# Substitutions in a nanobody against a phage tail terminator protein

The target is a phage tail terminator family protein from Weissella cibaria: MDIASVVATTLKRLFPGVPVNRETQADGSFTMPSFFVSELETQATSKPNEEQMRRYNFNVVYLLDPNGPQAEQNALAKDVILSQMDYLTDESGKELYKTKGLTTDINDGDLSISFYVQVRMQKESGAPFDEGQMTHKEGLKDG

The starting binder is a 113-residue nanobody: QVQLQESGGGLVQPGGSLRLSCAASGTIDNSLLMGWYRQAPGKERELVASILNTGGTSYAESVEGRFTISRDNVKNTLYLQMNSLKPEDTAMYYCRDHFRGSWGQGTQVTVSS

The site combines strand residues of the target, including Phe36, Ser38, Val61, Leu63 and Asp110, with nearby loops, notably the stretch from Asn21 to Met32. Numbering is sequential along each chain and follows no antibody scheme. All structures are modelled, and all binding effects are predicted from them rather than measured.

## 1. Serine 50 to glutamate

The starting design, the first running best, has no reliable placement on the target, so the contacts of its CDR2 residue Ser50 are unknown. Glutamate here leaves the nanobody a weaker predicted binder. The mutant also lacks a dependable pose, so contacts cannot explain the decline.

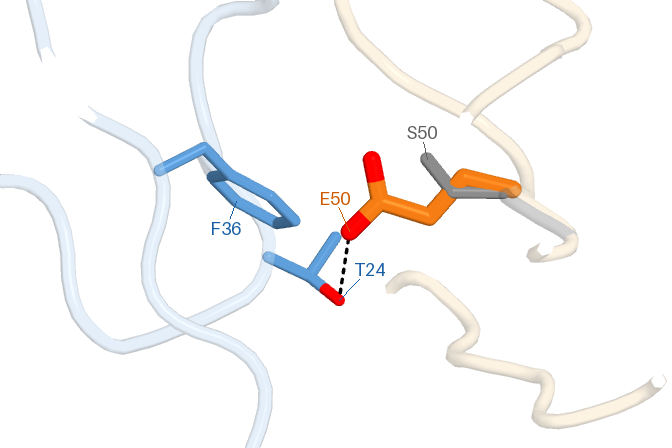
Serine 50 (gray) to glutamate (orange) with target Thr24 and Phe36 (blue), the old binder laid onto the new pose. The close-ups each come from a single predicted structure, whose polar contacts are dashed; the text goes by what most predictions agree on, which may be fewer bonds.

## 2. Leucine 33 to asparagine and arginine 96 to lysine

Neither Leu33 in CDR1 nor Arg96 in CDR3 has known contacts at this stage. The double mutant's predicted engagement with the target fades. Its placement remains uncertain, and the two effects cannot be separated.

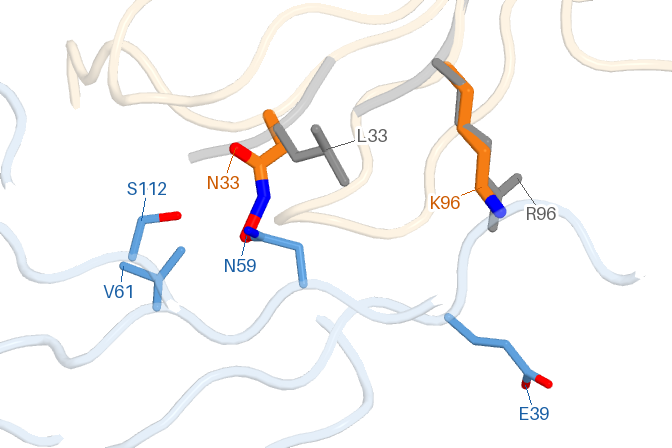
Leucine 33 to asparagine and arginine 96 to lysine with target Glu39, Asn59, Val61 and Ser112, the old binder laid onto the new pose.

## 3. Leucine 33 to asparagine

Binder Leu33 now changes alone. Asparagine renders the nanobody less potent at binding in the model, again without a settled pose. This substitution is therefore unfavorable by itself, perhaps because it removes hydrophobic surface.

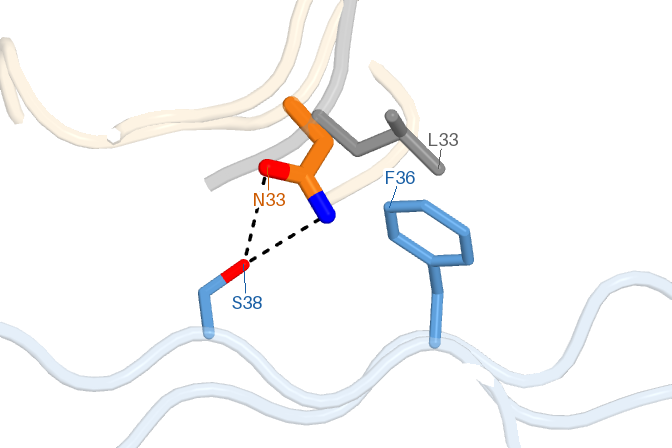
Leucine 33 to asparagine with target Phe36 and Ser38, the old binder laid onto the new pose.

## 4. Leucine 52 to methionine

Leu52 lies in CDR2 and has no assignable partners. The takeaway for methionine is that predicted binding improves. A defined pose emerges, with Met52 against target Phe30 and Phe36. Its flexible, unbranched side chain may fit these rings better than leucine does. This mutant becomes the running best.

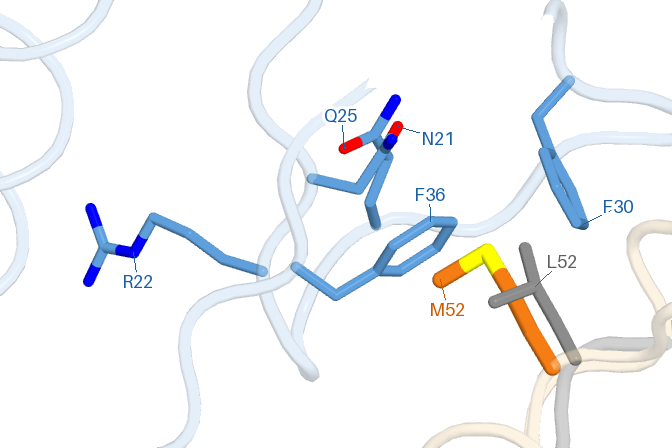
Leucine 52 to methionine with target Asn21, Gln25, Phe30 and Phe36.

## 5. Leucine 32 to isoleucine and methionine 52 to leucine

Leu32 in CDR1 rests against target Glu23 and Ser38, and binder Met52 against target Phe30 and Phe36. The pair of substitutions leaves the nanobody a much weaker predicted binder, with no reliable pose. Undoing the helpful methionine probably contributes, while the share of Ile32 is unknown.

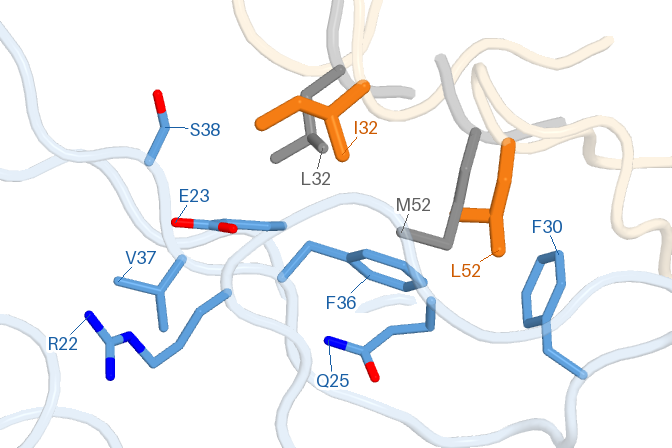
Leucine 32 to isoleucine and methionine 52 to leucine with target Glu23, Phe30, Phe36 and Ser38.

## 6. Leucine 33 to tryptophan

In the running best, Leu33 contacts target Phe30 and Phe36. The tryptophan mutant's predicted engagement fades sharply, and its placement becomes uncertain. The indole ring is probably too large for the space leucine occupies.

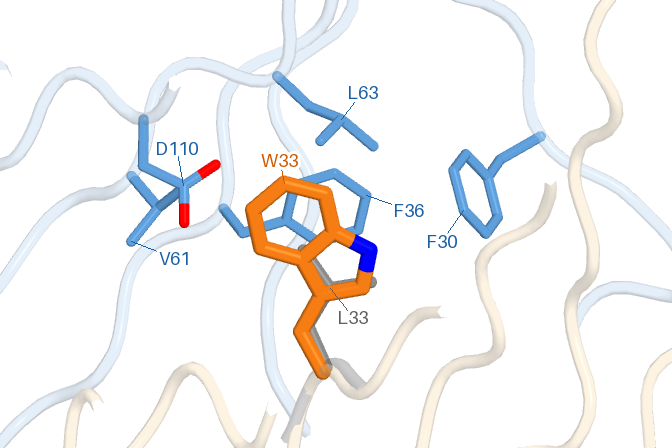
Leucine 33 to tryptophan with target Phe30, Phe36, Val61 and Leu63, the mutant laid onto the earlier design's pose.

## 7. Serine 50 to isoleucine

Binder Ser50 sits against target Phe30. Isoleucine is predicted to render the nanobody less potent at binding, and no dependable pose remains. Both a charged and a hydrophobic replacement have now fared worse, which suggests that their greater size is the problem.

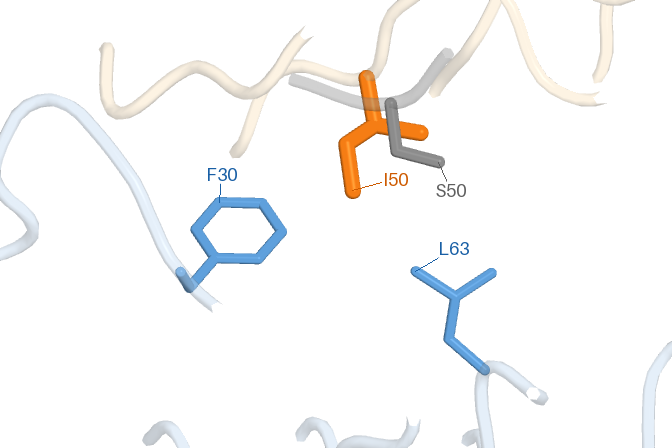
Serine 50 to isoleucine with target Phe30 and Leu63.

## 8. Glycine 56 to alanine

Gly56 in CDR2 only grazes the target loop from Asp27 to Phe30. With alanine, predicted binding improves. Ala56 settles against target Asp27 and Ser29, so its methyl group may fill a small gap or steady CDR2. The substitution joins Met52 in the running best.

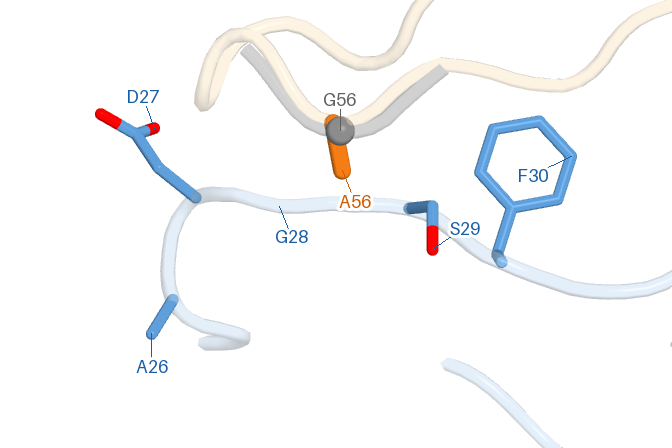
Glycine 56 to alanine with target Asp27, Gly28, Ser29 and Phe30.

## 9. Leucine 33 to phenylalanine and tyrosine 59 to arginine

Binder Leu33 now touches target Phe30, Phe36 and Leu63, whereas Tyr59 in CDR2 only brushes target Met32. These substitutions leave the nanobody a far weaker binder in the model, without a defined pose. Crowding at position 33 would agree with the tryptophan result, but the new charge at 59 could also matter.

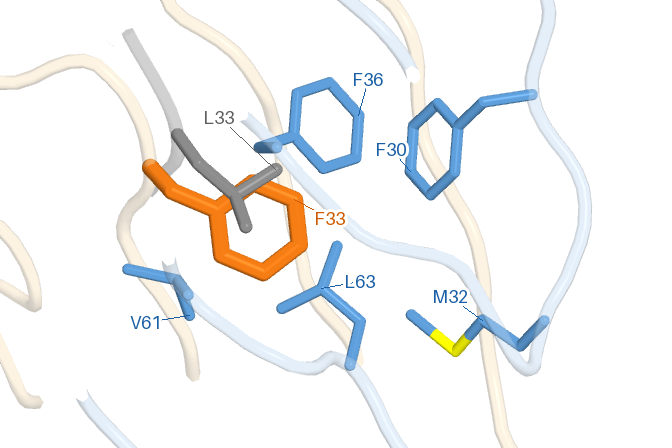
Leucine 33 to phenylalanine with target Phe30, Met32, Phe36 and Leu63.

## 10. Threonine 54 to serine

Thr54 in CDR2 forms a hydrogen bond to the backbone of target Gln25. The serine mutant's predicted engagement remains about steady. Ser54 merely skims target Gln25, Ala26 and Asp27, suggesting that the lost bond contributes little. The running best keeps threonine.

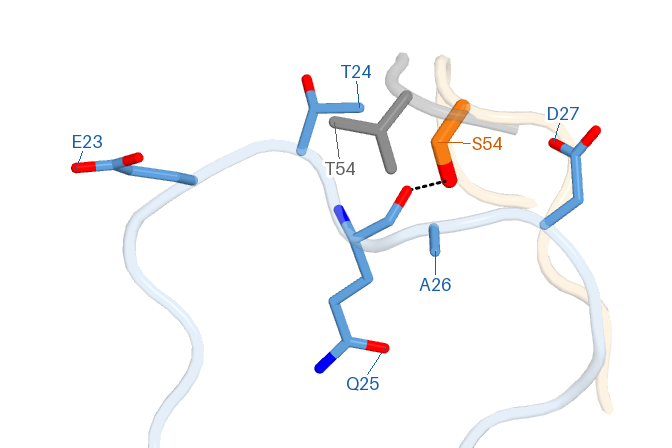
Threonine 54 to serine with target Gln25, Ala26 and Asp27.

## 11. Leucine 32 to phenylalanine and serine 50 to alanine

Binder Leu32 contacts target Glu23 and Ser38, and binder Ser50 contacts target Phe30. Together the substitutions render the nanobody more potent in predicted binding, and both enter the running best.

Phe32 spreads across target Asn21 to Glu23 and Phe36 to Ser38, while Ala50 stays against Phe30. The backbone of binder Glu61 gains a hydrogen bond to target Asn67. Meanwhile, binder Ala56 leaves target Asp27, and binder Thr57 loses its backbone bonds to target Gly28 and Phe30. A broad ring spanning loop and strand is a plausible benefit, as is a small nonpolar group beside Phe30, but neither is tested alone.

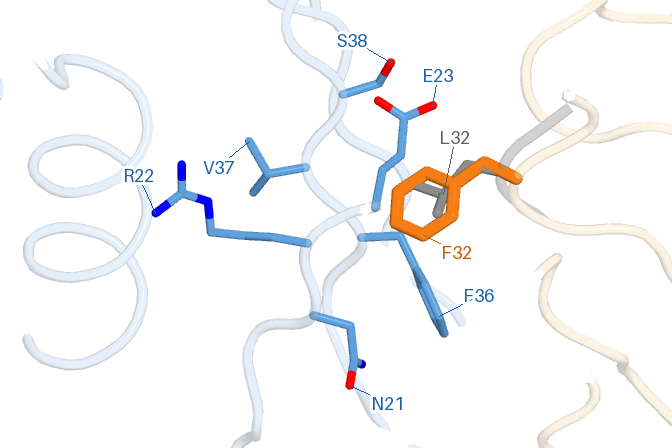
Leucine 32 to phenylalanine with target Asn21 to Glu23 and Phe36 to Ser38.

## 12. Histidine 98 to tyrosine

His98 in CDR3 lies on target Val61 and Leu63. The takeaway for tyrosine is that predicted binding holds roughly steady. Tyr98 keeps both partners and reaches target Asp110, and the Ala56 and Thr57 contacts that the binder just lost return. Either ring seems adequate for this patch, and the added contacts bring no clear gain. The running best is unchanged.

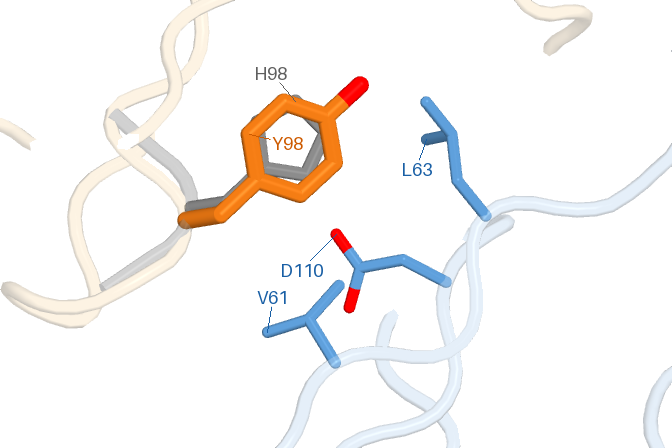
Histidine 98 to tyrosine with target Val61, Leu63 and Asp110.

## 13. Histidine 98 to tyrosine and phenylalanine 99 to threonine

In CDR3, His98 touches target Val61 and Leu63, and Phe99 covers target Phe36, Ser38, Asn59 and Val61. Changing both leaves the nanobody a much weaker predicted binder. Tyr98 sits as in the previous mutant, but Thr99 makes no lasting contact. Since tyrosine alone is neutral, the loss points to position 99, where threonine is probably too short and polar to cover the strands.

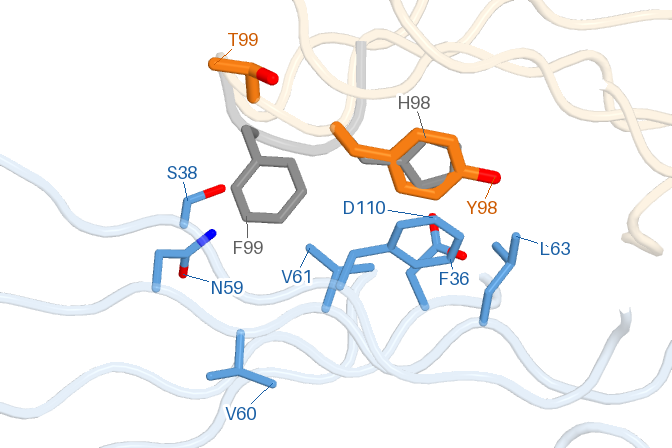
Histidine 98 to tyrosine and phenylalanine 99 to threonine with target Phe36, Ser38, Asn59, Val61 and Leu63.

## 14. Alanine 56 to leucine and serine 58 to arginine

In CDR2, Ala56 meets target Gly28, Ser29 and Phe30, and Ser58 meets target Phe30 and Met32. This mutant's computed engagement fades steeply, and it has no reliable placement. Larger side chains may hold CDR2 away from the target loop, although either substitution could be responsible.

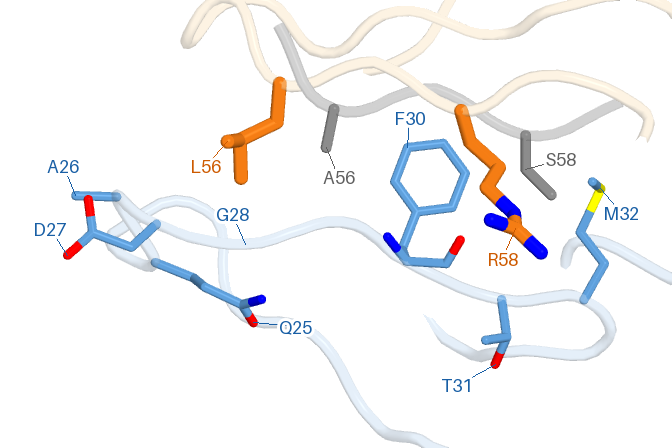
Alanine 56 to leucine and serine 58 to arginine with target Asp27, Gly28, Phe30 and Met32.

## 15. Phenylalanine 32 to asparagine

Binder Phe32 spans target Asn21 to Glu23 and Phe36 to Ser38. Asparagine renders the nanobody far less potent at binding in the model. Asn32 keeps only a glancing contact with target Ser38. Binder Thr54 now touches target Gln25 and binder Thr57 regains its backbone bonds, but these apparently cannot replace the ring's broad packing.

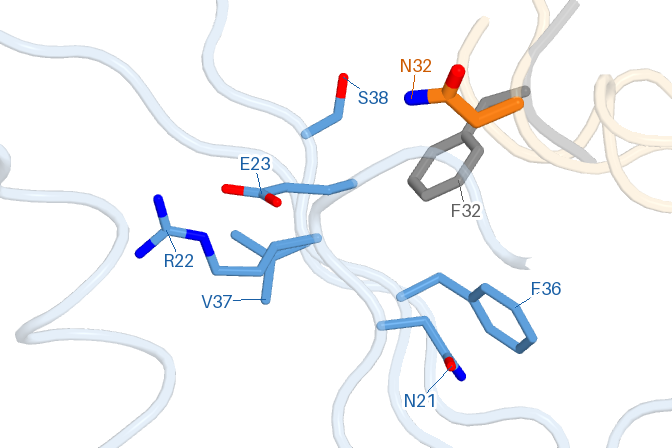
Phenylalanine 32 to asparagine with target Asn21 to Glu23 and Phe36 to Ser38.

## 16. Threonine 54 to asparagine and histidine 98 to tyrosine

In the running best, Thr54 rests on target Asp27, and His98 on target Val61 and Leu63. With both substitutions, predicted binding improves, and both are carried forward. Asn54 lies against target Ala26 and forms a hydrogen bond to its backbone, while Tyr98 again adds target Asp110. Because tyrosine alone changes little, the gain probably comes from the asparagine amide reaching the loop, by itself or together with Tyr98.

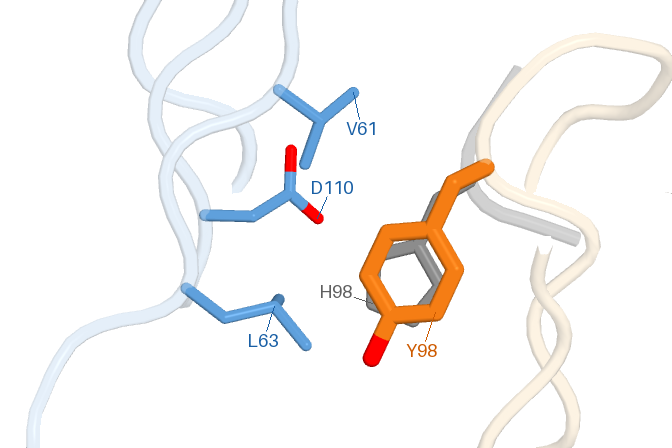
Histidine 98 to tyrosine with target Val61, Leu63 and Asp110.

## 17. Leucine 33 to isoleucine and alanine 50 to valine

Binder Leu33 contacts target Phe36 and Leu63, and binder Ala50 contacts target Phe30. The two substitutions leave the nanobody a far weaker predicted binder. Ile33 keeps leucine's partners, but Val50 meets target Met32 instead of Phe30. Binder Phe32 and Met52 lose target Val37 and Asn21, respectively, and the backbone of binder Arg45 loses its hydrogen bond to target Gln70. Branching near the backbone at either position may shift how the nanobody sits.

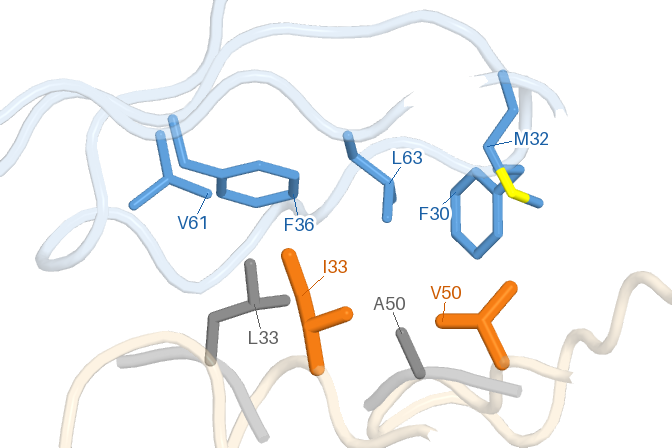
Leucine 33 to isoleucine and alanine 50 to valine with target Phe30, Met32, Phe36 and Leu63.

## 18. Phenylalanine 32 to tyrosine

Binder Phe32 now lies against target Arg22, Glu23 and Phe36 to Ser38. The tyrosine mutant's predicted engagement fades greatly. Tyr32 forms hydrogen bonds to the backbone of target Asn21, Arg22 and Glu23 but gives up Val37 and Ser38. Binder Met52 loses target Asn21, and binder Asn53 loses its bond to the Glu23 backbone, although binder Arg45 gains a salt bridge with target Asp108. The hydroxyl may draw the ring off the strand, at a cost the new polar contacts do not repay.

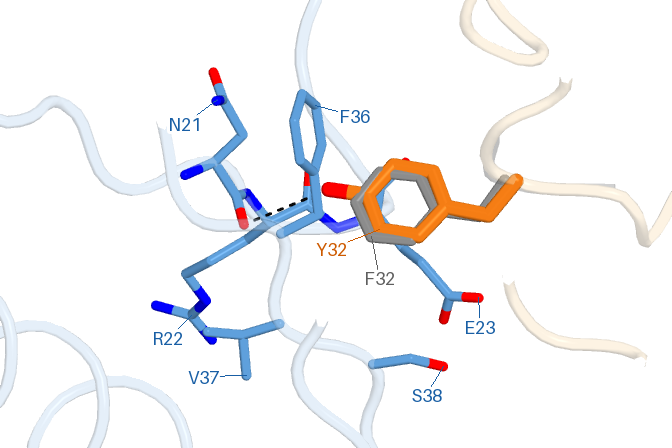
Phenylalanine 32 to tyrosine with target Asn21 to Glu23 and Phe36 to Ser38.

## The resulting design and the target's preferences

Mutant 16 is the overall best, with a confidently modelled interface and far better predicted binding than the start. It carries Phe32, Ala50, Met52, Asn54, Ala56 and Tyr98.

Its sequence is: QVQLQESGGGLVQPGGSLRLSCAASGTIDNSFLMGWYRQAPGKERELVAAIMNNGATSYAESVEGRFTISRDNVKNTLYLQMNSLKPEDTAMYYCRDYFRGSWGQGTQVTVSS

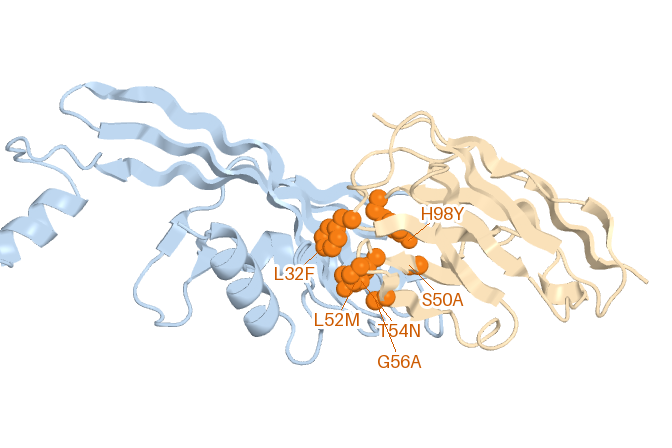
The final complex, with the target pale blue, the binder pale orange and side chains that differ from the start as orange spheres.

The predictions favor a hydrophobic center built around target Phe30, Phe36, Val61 and Leu63. On the binder, this means phenylalanine at 32 and 99 to cover the strands, leucine at 33 and a flexible methionine at 52. Histidine and tyrosine perform similarly at 98 when compared directly.

Along the target loop, the predictions favor small binder residues at 50, 56 and 58, with Asn53, Asn54 and Ser58 forming hydrogen bonds to the target backbone. The final model also has a salt bridge from binder Arg96 to target Asp110 and framework contacts from Tyr37, Arg45, Leu47, Ala60, Glu61 and Trp103, none of them tested individually.

The predictions disfavor small polar residues at 32, 33 and 99, a ring hydroxyl at 32, and added bulk at 33 or 50. Enlarging 56 and 58 together, or placing beta-branched residues at both 33 and 50, also fares poorly. Extra hydrogen bonds do not appear to compensate for disturbed packing at the center of this site.